The target was a CdiI immunity protein domain-containing protein from Streptomyces.

Target sequence: MPETAIGGWLTVLADHLKRSIEEGDVPEPSSPQTHWEWHARFPETAQLLGGWFSQDIVDEFPDHDAAVSDYATTTHPQLVARLVGELHELLALPCLDEGDYALAAAELGMEVGPPEPFSHGAWFQSVATALSST

Starting nanobody, numbered sequentially along the chain: QVQLVESGGGLVQAGGSLRLSCAASGFTIDDAFIAWYRQAPGKEREWVAAIEEDDDDIKYADSVKGRFTISRDNAKNTVYLQMNSLKPEDTAVYYCYVLTSSEYWGQGTQVTVSA

Every structure here came from a model, and every effect on binding was predicted from those structures rather than measured.

The first variant put glutamate in place of the binder's Phe33 and glycine in place of Ser101, and predicted affinity decreased. In the starting design, our initial reference, Phe33 in CDR1 lay against the target's Pro117, Phe118 and Ala122, while the backbone of Ser101 in CDR3 hydrogen-bonded to the target's Thr129. The variant could not be placed reliably. A charge would suit that nonpolar patch poorly, though the glycine may also have mattered.

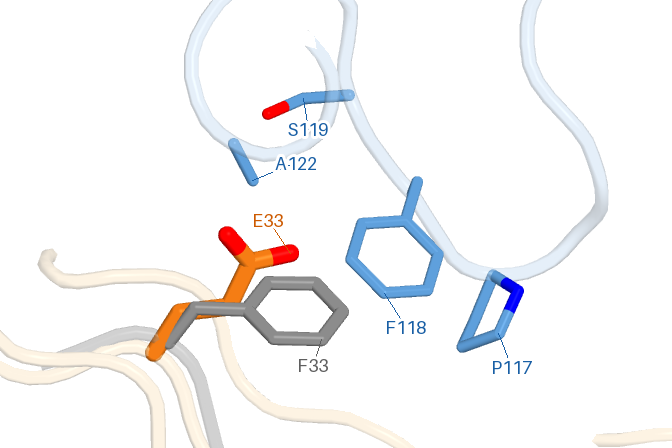
Glutamate in place of Phe33, overlaid on the reference pose near target Pro117, Phe118 and Ala122, with the old side chain gray, the new one orange and target residues blue. Dashes in these pictures mark polar contacts in a single prediction; the text counts only contacts that most of the models share.

Phenylalanine in place of the binder's Leu99 was predicted to be deleterious. This CDR3 leucine had rested on a target helix, at Ala122, Gln125 and Ser126, and with the ring no dependable binding mode emerged. Both side chains are hydrophobic, so the difficulty was probably size or shape.

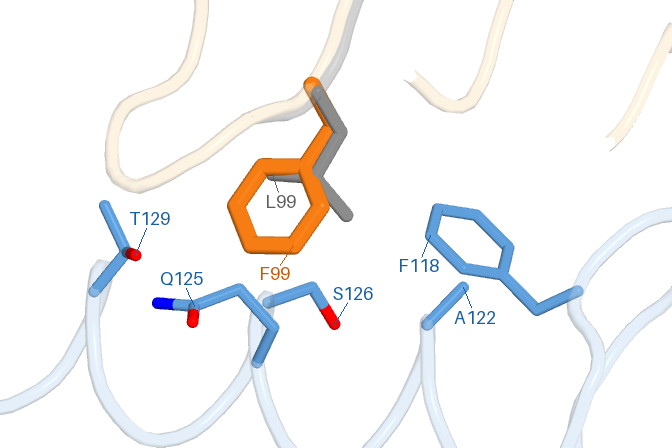
Phenylalanine in place of Leu99, overlaid on the reference pose beside target Ala122, Gln125 and Ser126.

Leucine in place of both Phe33 and Tyr97 was computed to be unfavorable. These two binder rings had shared the target's Phe118, and without them the docking became uncertain. Leucine preserves nonpolar character but lacks a flat aromatic face, which may have mattered at either position.

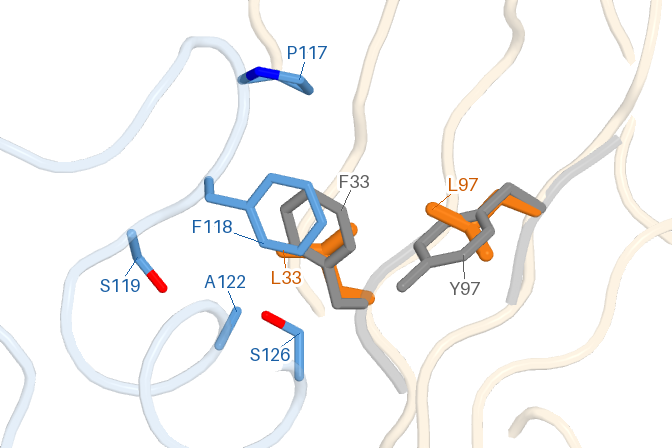
Leucines in place of Phe33 and Tyr97, superimposed on the reference pose around target Pro117, Phe118 and Ala122.

With tryptophan in place of both Phe33 and Tyr97, predicted affinity decreased. The original packing around the target's Phe118 gave way to an unresolved pose. Aromatic character was evidently not enough, and one or both of the larger rings may have crowded the site.

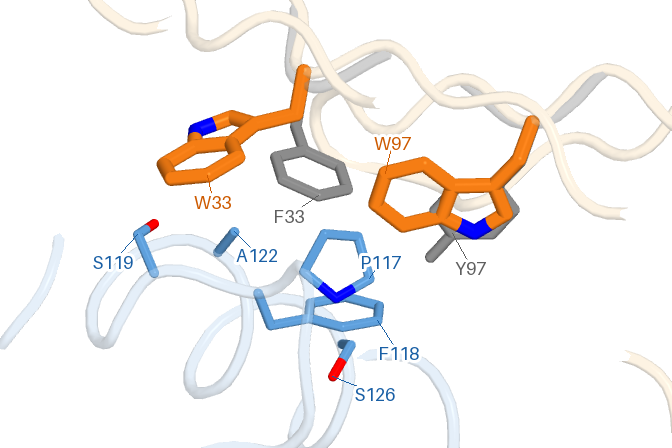
Tryptophans in place of Phe33 and Tyr97, superimposed on the reference pose around target Pro117, Phe118 and Ala122.

We then came to CDR2, where leucine in place of Glu53 and serine in place of Asp56 were predicted to be strongly beneficial. Glu53 had hydrogen-bonded to the backbone of the target's Ala122, whereas leucine packed against Gly121 and Ala122, small residues that leave room for a nonpolar partner. Position 56 had no lasting contact either way.

Elsewhere, the binder's Glu52 settled against target Ser119, Leu99 reached target Thr129, and the backbone of Thr100 bonded to target Gln125, while Tyr97 left target Phe118. The new packing was a plausible explanation, but so was removing two acidic groups opposite an acidic target. This variant became the reference.

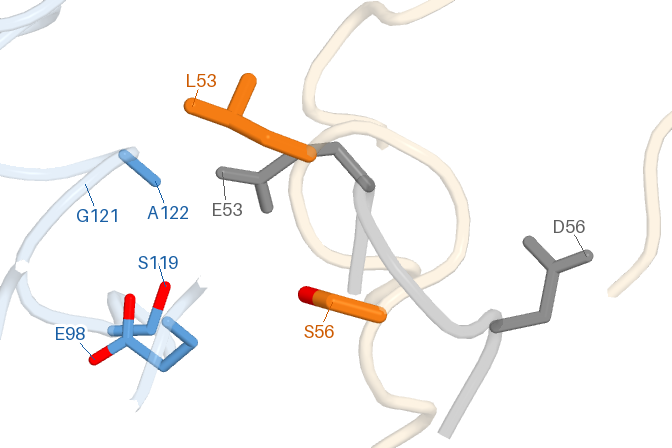
Leucine in place of Glu53 and serine in place of Asp56, with target Glu98, Ser119, Gly121 and Ala122.

Leucine in place of Phe33, together with aspartate in place of Glu103, was computed to be highly unfavorable. Phe33 had still covered the target's Pro117, Phe118 and Ala122, whereas Glu103 in CDR3 had only grazed Thr129. No convincing complex was found. Losing the ring seemed the likelier cause, although the mutations were not separated.

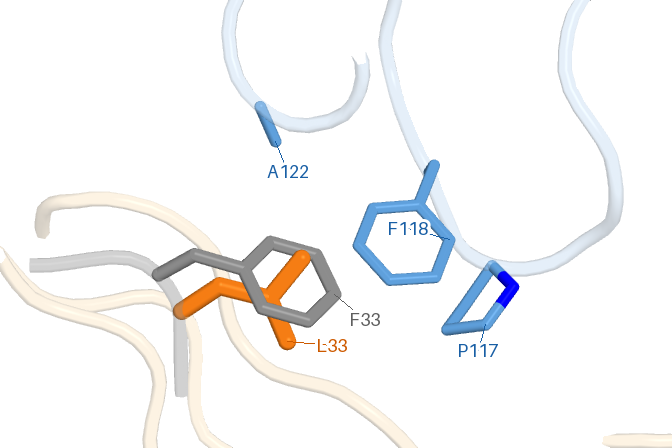
Leucine in place of Phe33, with target Pro117, Phe118 and Ala122.

Predicted affinity decreased with tyrosine in place of Thr100 and threonine in place of Ser101. The backbones of these CDR3 residues had bonded to the target's Gln125 and Thr129, respectively, and the replacements made only glancing contact with that helix. Side chains can influence where a backbone lies, so the added bulk may have shifted the loop.

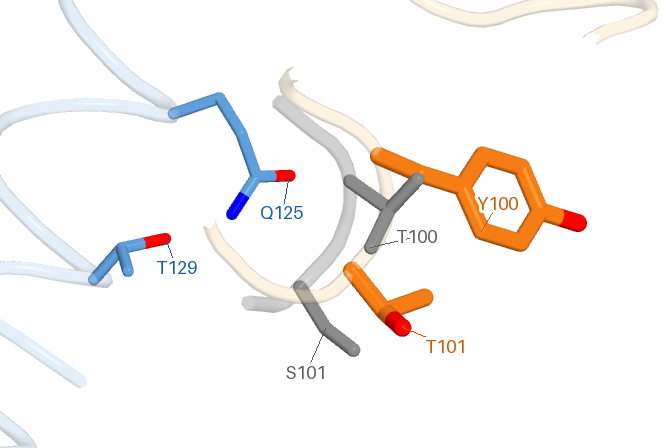
Tyrosine in place of Thr100 and threonine in place of Ser101, beside target Gln125 and Thr129.

The variant with valine in place of Leu53 and histidine in place of Ser101 was predicted to be deleterious. Histidine kept the backbone bond to the target's Thr129, but valine, perhaps too short, lost leucine's hold on Gly121 and Ala122. The binder's Glu52 also lost its packing and hydrogen bond at target Ser119, although Tyr97 returned to target Phe118. The contacts pointed toward CDR2 without clearing the histidine.

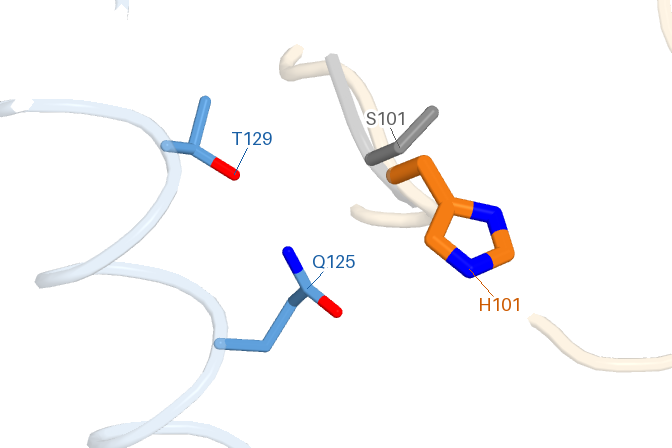
Histidine in place of Ser101, beside target Gln125 and Thr129.

Valine in place of Ile34 and aspartate in place of Ser101 were computed to be favorable. Neither residue at CDR1 position 34 engaged the target consistently. Asp101 gave up the backbone bond to the target's Thr129 and merely brushed His88, Gln125 and Thr129, while the binder's Glu52 gained packing against target Phe118. These contacts did not readily explain the gain, and neither mutation could be credited alone. Both entered the reference.

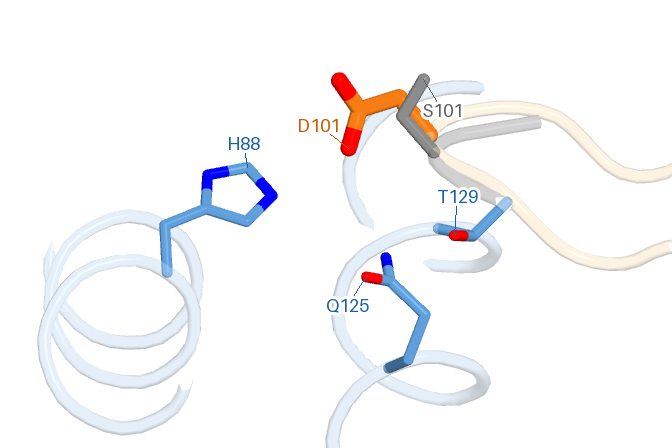
Aspartate in place of Ser101, near target His88, Gln125 and Thr129.

With glutamine in place of Phe33, predicted affinity decreased sharply. Where the ring had sat on the target's Pro117, Phe118 and Ala122, there was now no trustworthy pose. This mutation stood alone, so the loss belonged to position 33. A flexible, polar amide presumably could not replace a broad nonpolar surface.

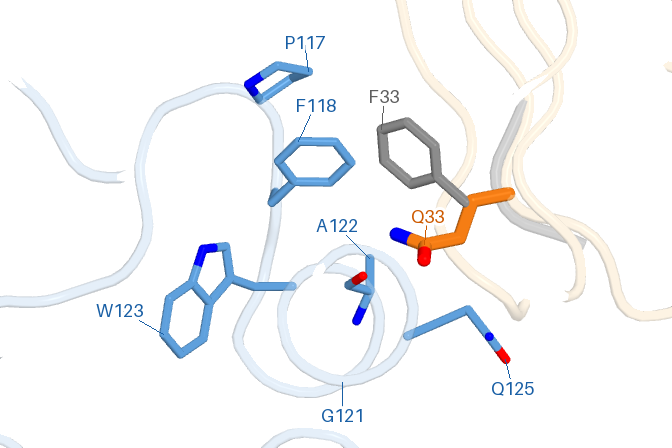
Glutamine in place of Phe33, overlaid on the reference pose near target Pro117, Phe118 and Ala122.

Tyrosine in place of Phe33, combined with proline in place of Leu99, was predicted to be severely deleterious. The binder's phenylalanine had held its usual patch, and its leucine had lain along the target's Gln125, Ser126 and Thr129. The variant's placement was uncertain. Tyrosine adds a hydroxyl that needs room and a partner, while proline shortens the side chain and constrains the backbone, so either could have been responsible.

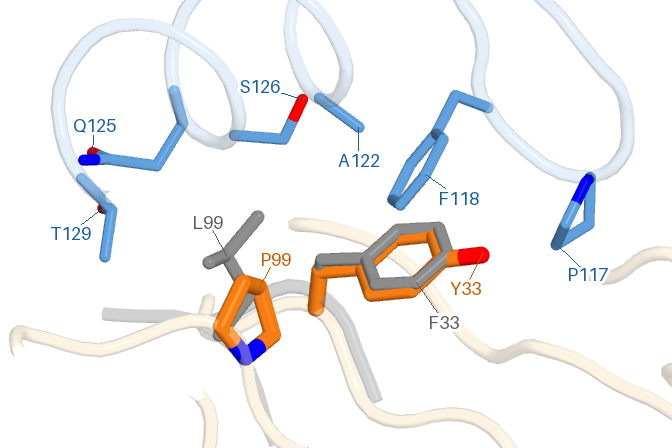
Proline in place of Leu99 and tyrosine in place of Phe33, laid onto the reference pose with target Pro117, Phe118, Ala122, Gln125, Ser126 and Thr129.

Back in CDR2, predicted affinity increased with serine in place of Glu52. Glutamate had packed on the target's Phe118 and Ser119 and hydrogen-bonded to Ser119. Serine instead contacted the target's Glu98 and formed a hydrogen bond with it. The binder's Asp57 took over the bonding to Ser119, despite coming close to the like charge of Glu98, and Lys59 lost its bond to the backbone of target Pro117. A small, neutral hydrogen-bond donor appeared to suit this acidic neighborhood, and the serine joined the reference.

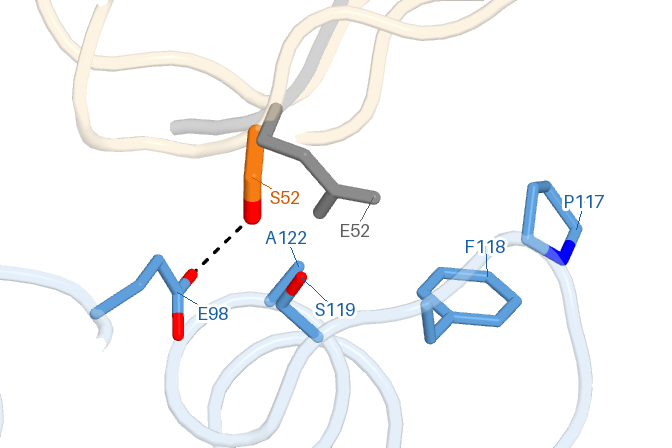
Serine in place of Glu52, with target Glu98, Phe118 and Ser119.

Aspartate in place of Ser52 was computed to be unfavorable. It bonded to the target's Ser119, but exchanged serine's hydrogen bond to Glu98 for a close approach of negative charges. The binder's Asp57 lost its contacts with both target residues, while Tyr97 regained target Phe118. Serine had now outperformed both acids here, probably because it could donate a hydrogen bond to Glu98 without repelling it.

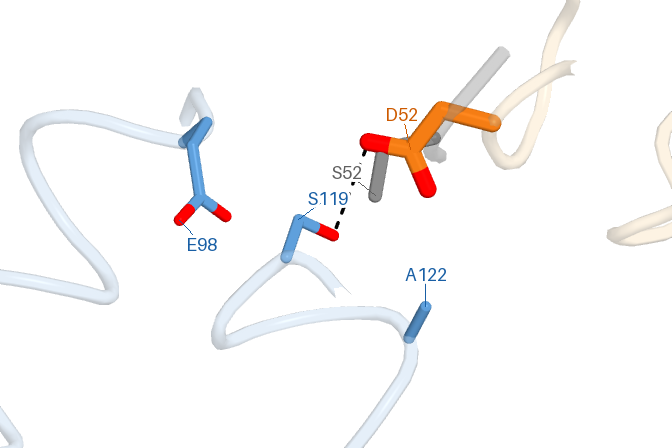
Aspartate in place of Ser52, near target Glu98, Ser119 and Ala122.

Serine in place of Ala50 was predicted to be strongly deleterious. This CDR2 alanine had packed against the target's Pro117, which serine scarcely reached. The bonds from the binder's Ser52 to target Glu98 and from Asp57 to target Ser119 disappeared, and the binder's Asp54 replaced Asp57 next to Glu98. One added hydroxyl at a nonpolar contact seemed to have unsettled the surrounding loop.

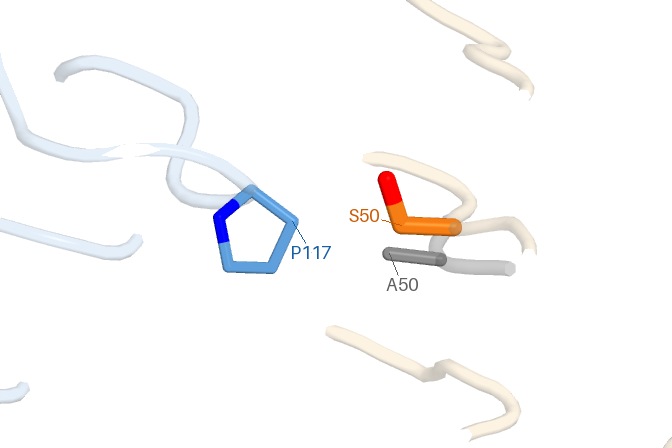
Serine in place of Ala50, beside target Pro117.

For histidine in place of Thr100 and tyrosine in place of Ser102, predicted affinity decreased greatly. The binder's Thr100 had made backbone bonds to the target's Gln125 and Thr129, and histidine kept only the latter. Position 102 remained on the fringe of Thr129. As with tyrosine earlier, a ring at position 100 accompanied loss of the Gln125 bond, though that hardly explained so large a drop.

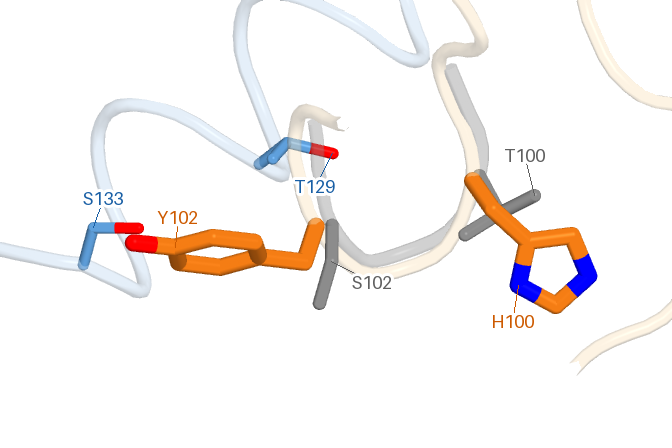
Histidine in place of Thr100 and tyrosine in place of Ser102, near target Thr129 and Ser133.

Leucine in place of Phe33 with aspartate in place of Ser52 was computed to be very unfavorable. The reference had packed on the target's Pro117, Phe118 and Ala122 and bonded to Glu98 through these positions, but the variant had no credible docking. Asp52 alone had cost less and preserved a pose, suggesting that the leucine added substantial harm.

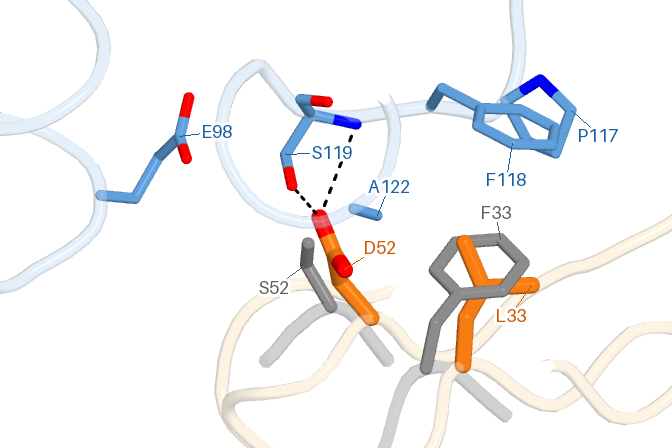
Leucine in place of Phe33 and aspartate in place of Ser52, overlaid on the reference pose with target Glu98, Pro117, Phe118 and Ala122.

The best design overall was therefore the reference carrying Val34, Ser52, Leu53, Ser56 and Asp101. Its interface was modelled with confidence, and its predicted affinity was far above that of the starting nanobody.

Its sequence was: QVQLVESGGGLVQAGGSLRLSCAASGFTIDDAFVAWYRQAPGKEREWVAAISLDDSDIKYADSVKGRFTISRDNAKNTVYLQMNSLKPEDTAVYYCYVLTDSEYWGQGTQVTVSA

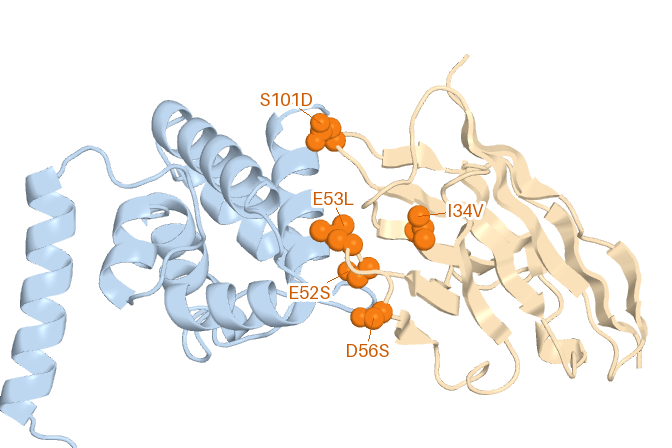
The whole final complex, with the target pale blue, the binder pale orange and side chains differing from the start as orange spheres.

So what did this target want from a binder? The predictions favored nonpolar packing around its Pro117, Phe118 and Ala122. Every variant that replaced the binder's Phe33 lost a reliable pose, although only glutamine was tested alone. Alanine at binder position 50 suited target Pro117, which was also flanked by the binder's Trp47 and Lys59, neither of them varied.

Along the target helix, the predictions favored leucine at binder position 53 over Gly121 and Ala122, and leucine at 99 against Gln125, Ser126 and Thr129. They also favored keeping the binder's Thr100, with its backbone bonded to that helix. Beside the target's Glu98, they preferred a small, neutral donor at binder position 52.

They argued against polar groups at binder positions 33 and 50, acids at 52 and phenylalanine at 99 and, less certainly, against valine at 53 and rings at 100. Like charges were not always prohibitive, since the binder's Asp54 and Asp57 remained near the target's Asp97 and Glu98, respectively. Above all, the predictions favored closely fitted nonpolar side chains at the center, with hydrogen bonds around them.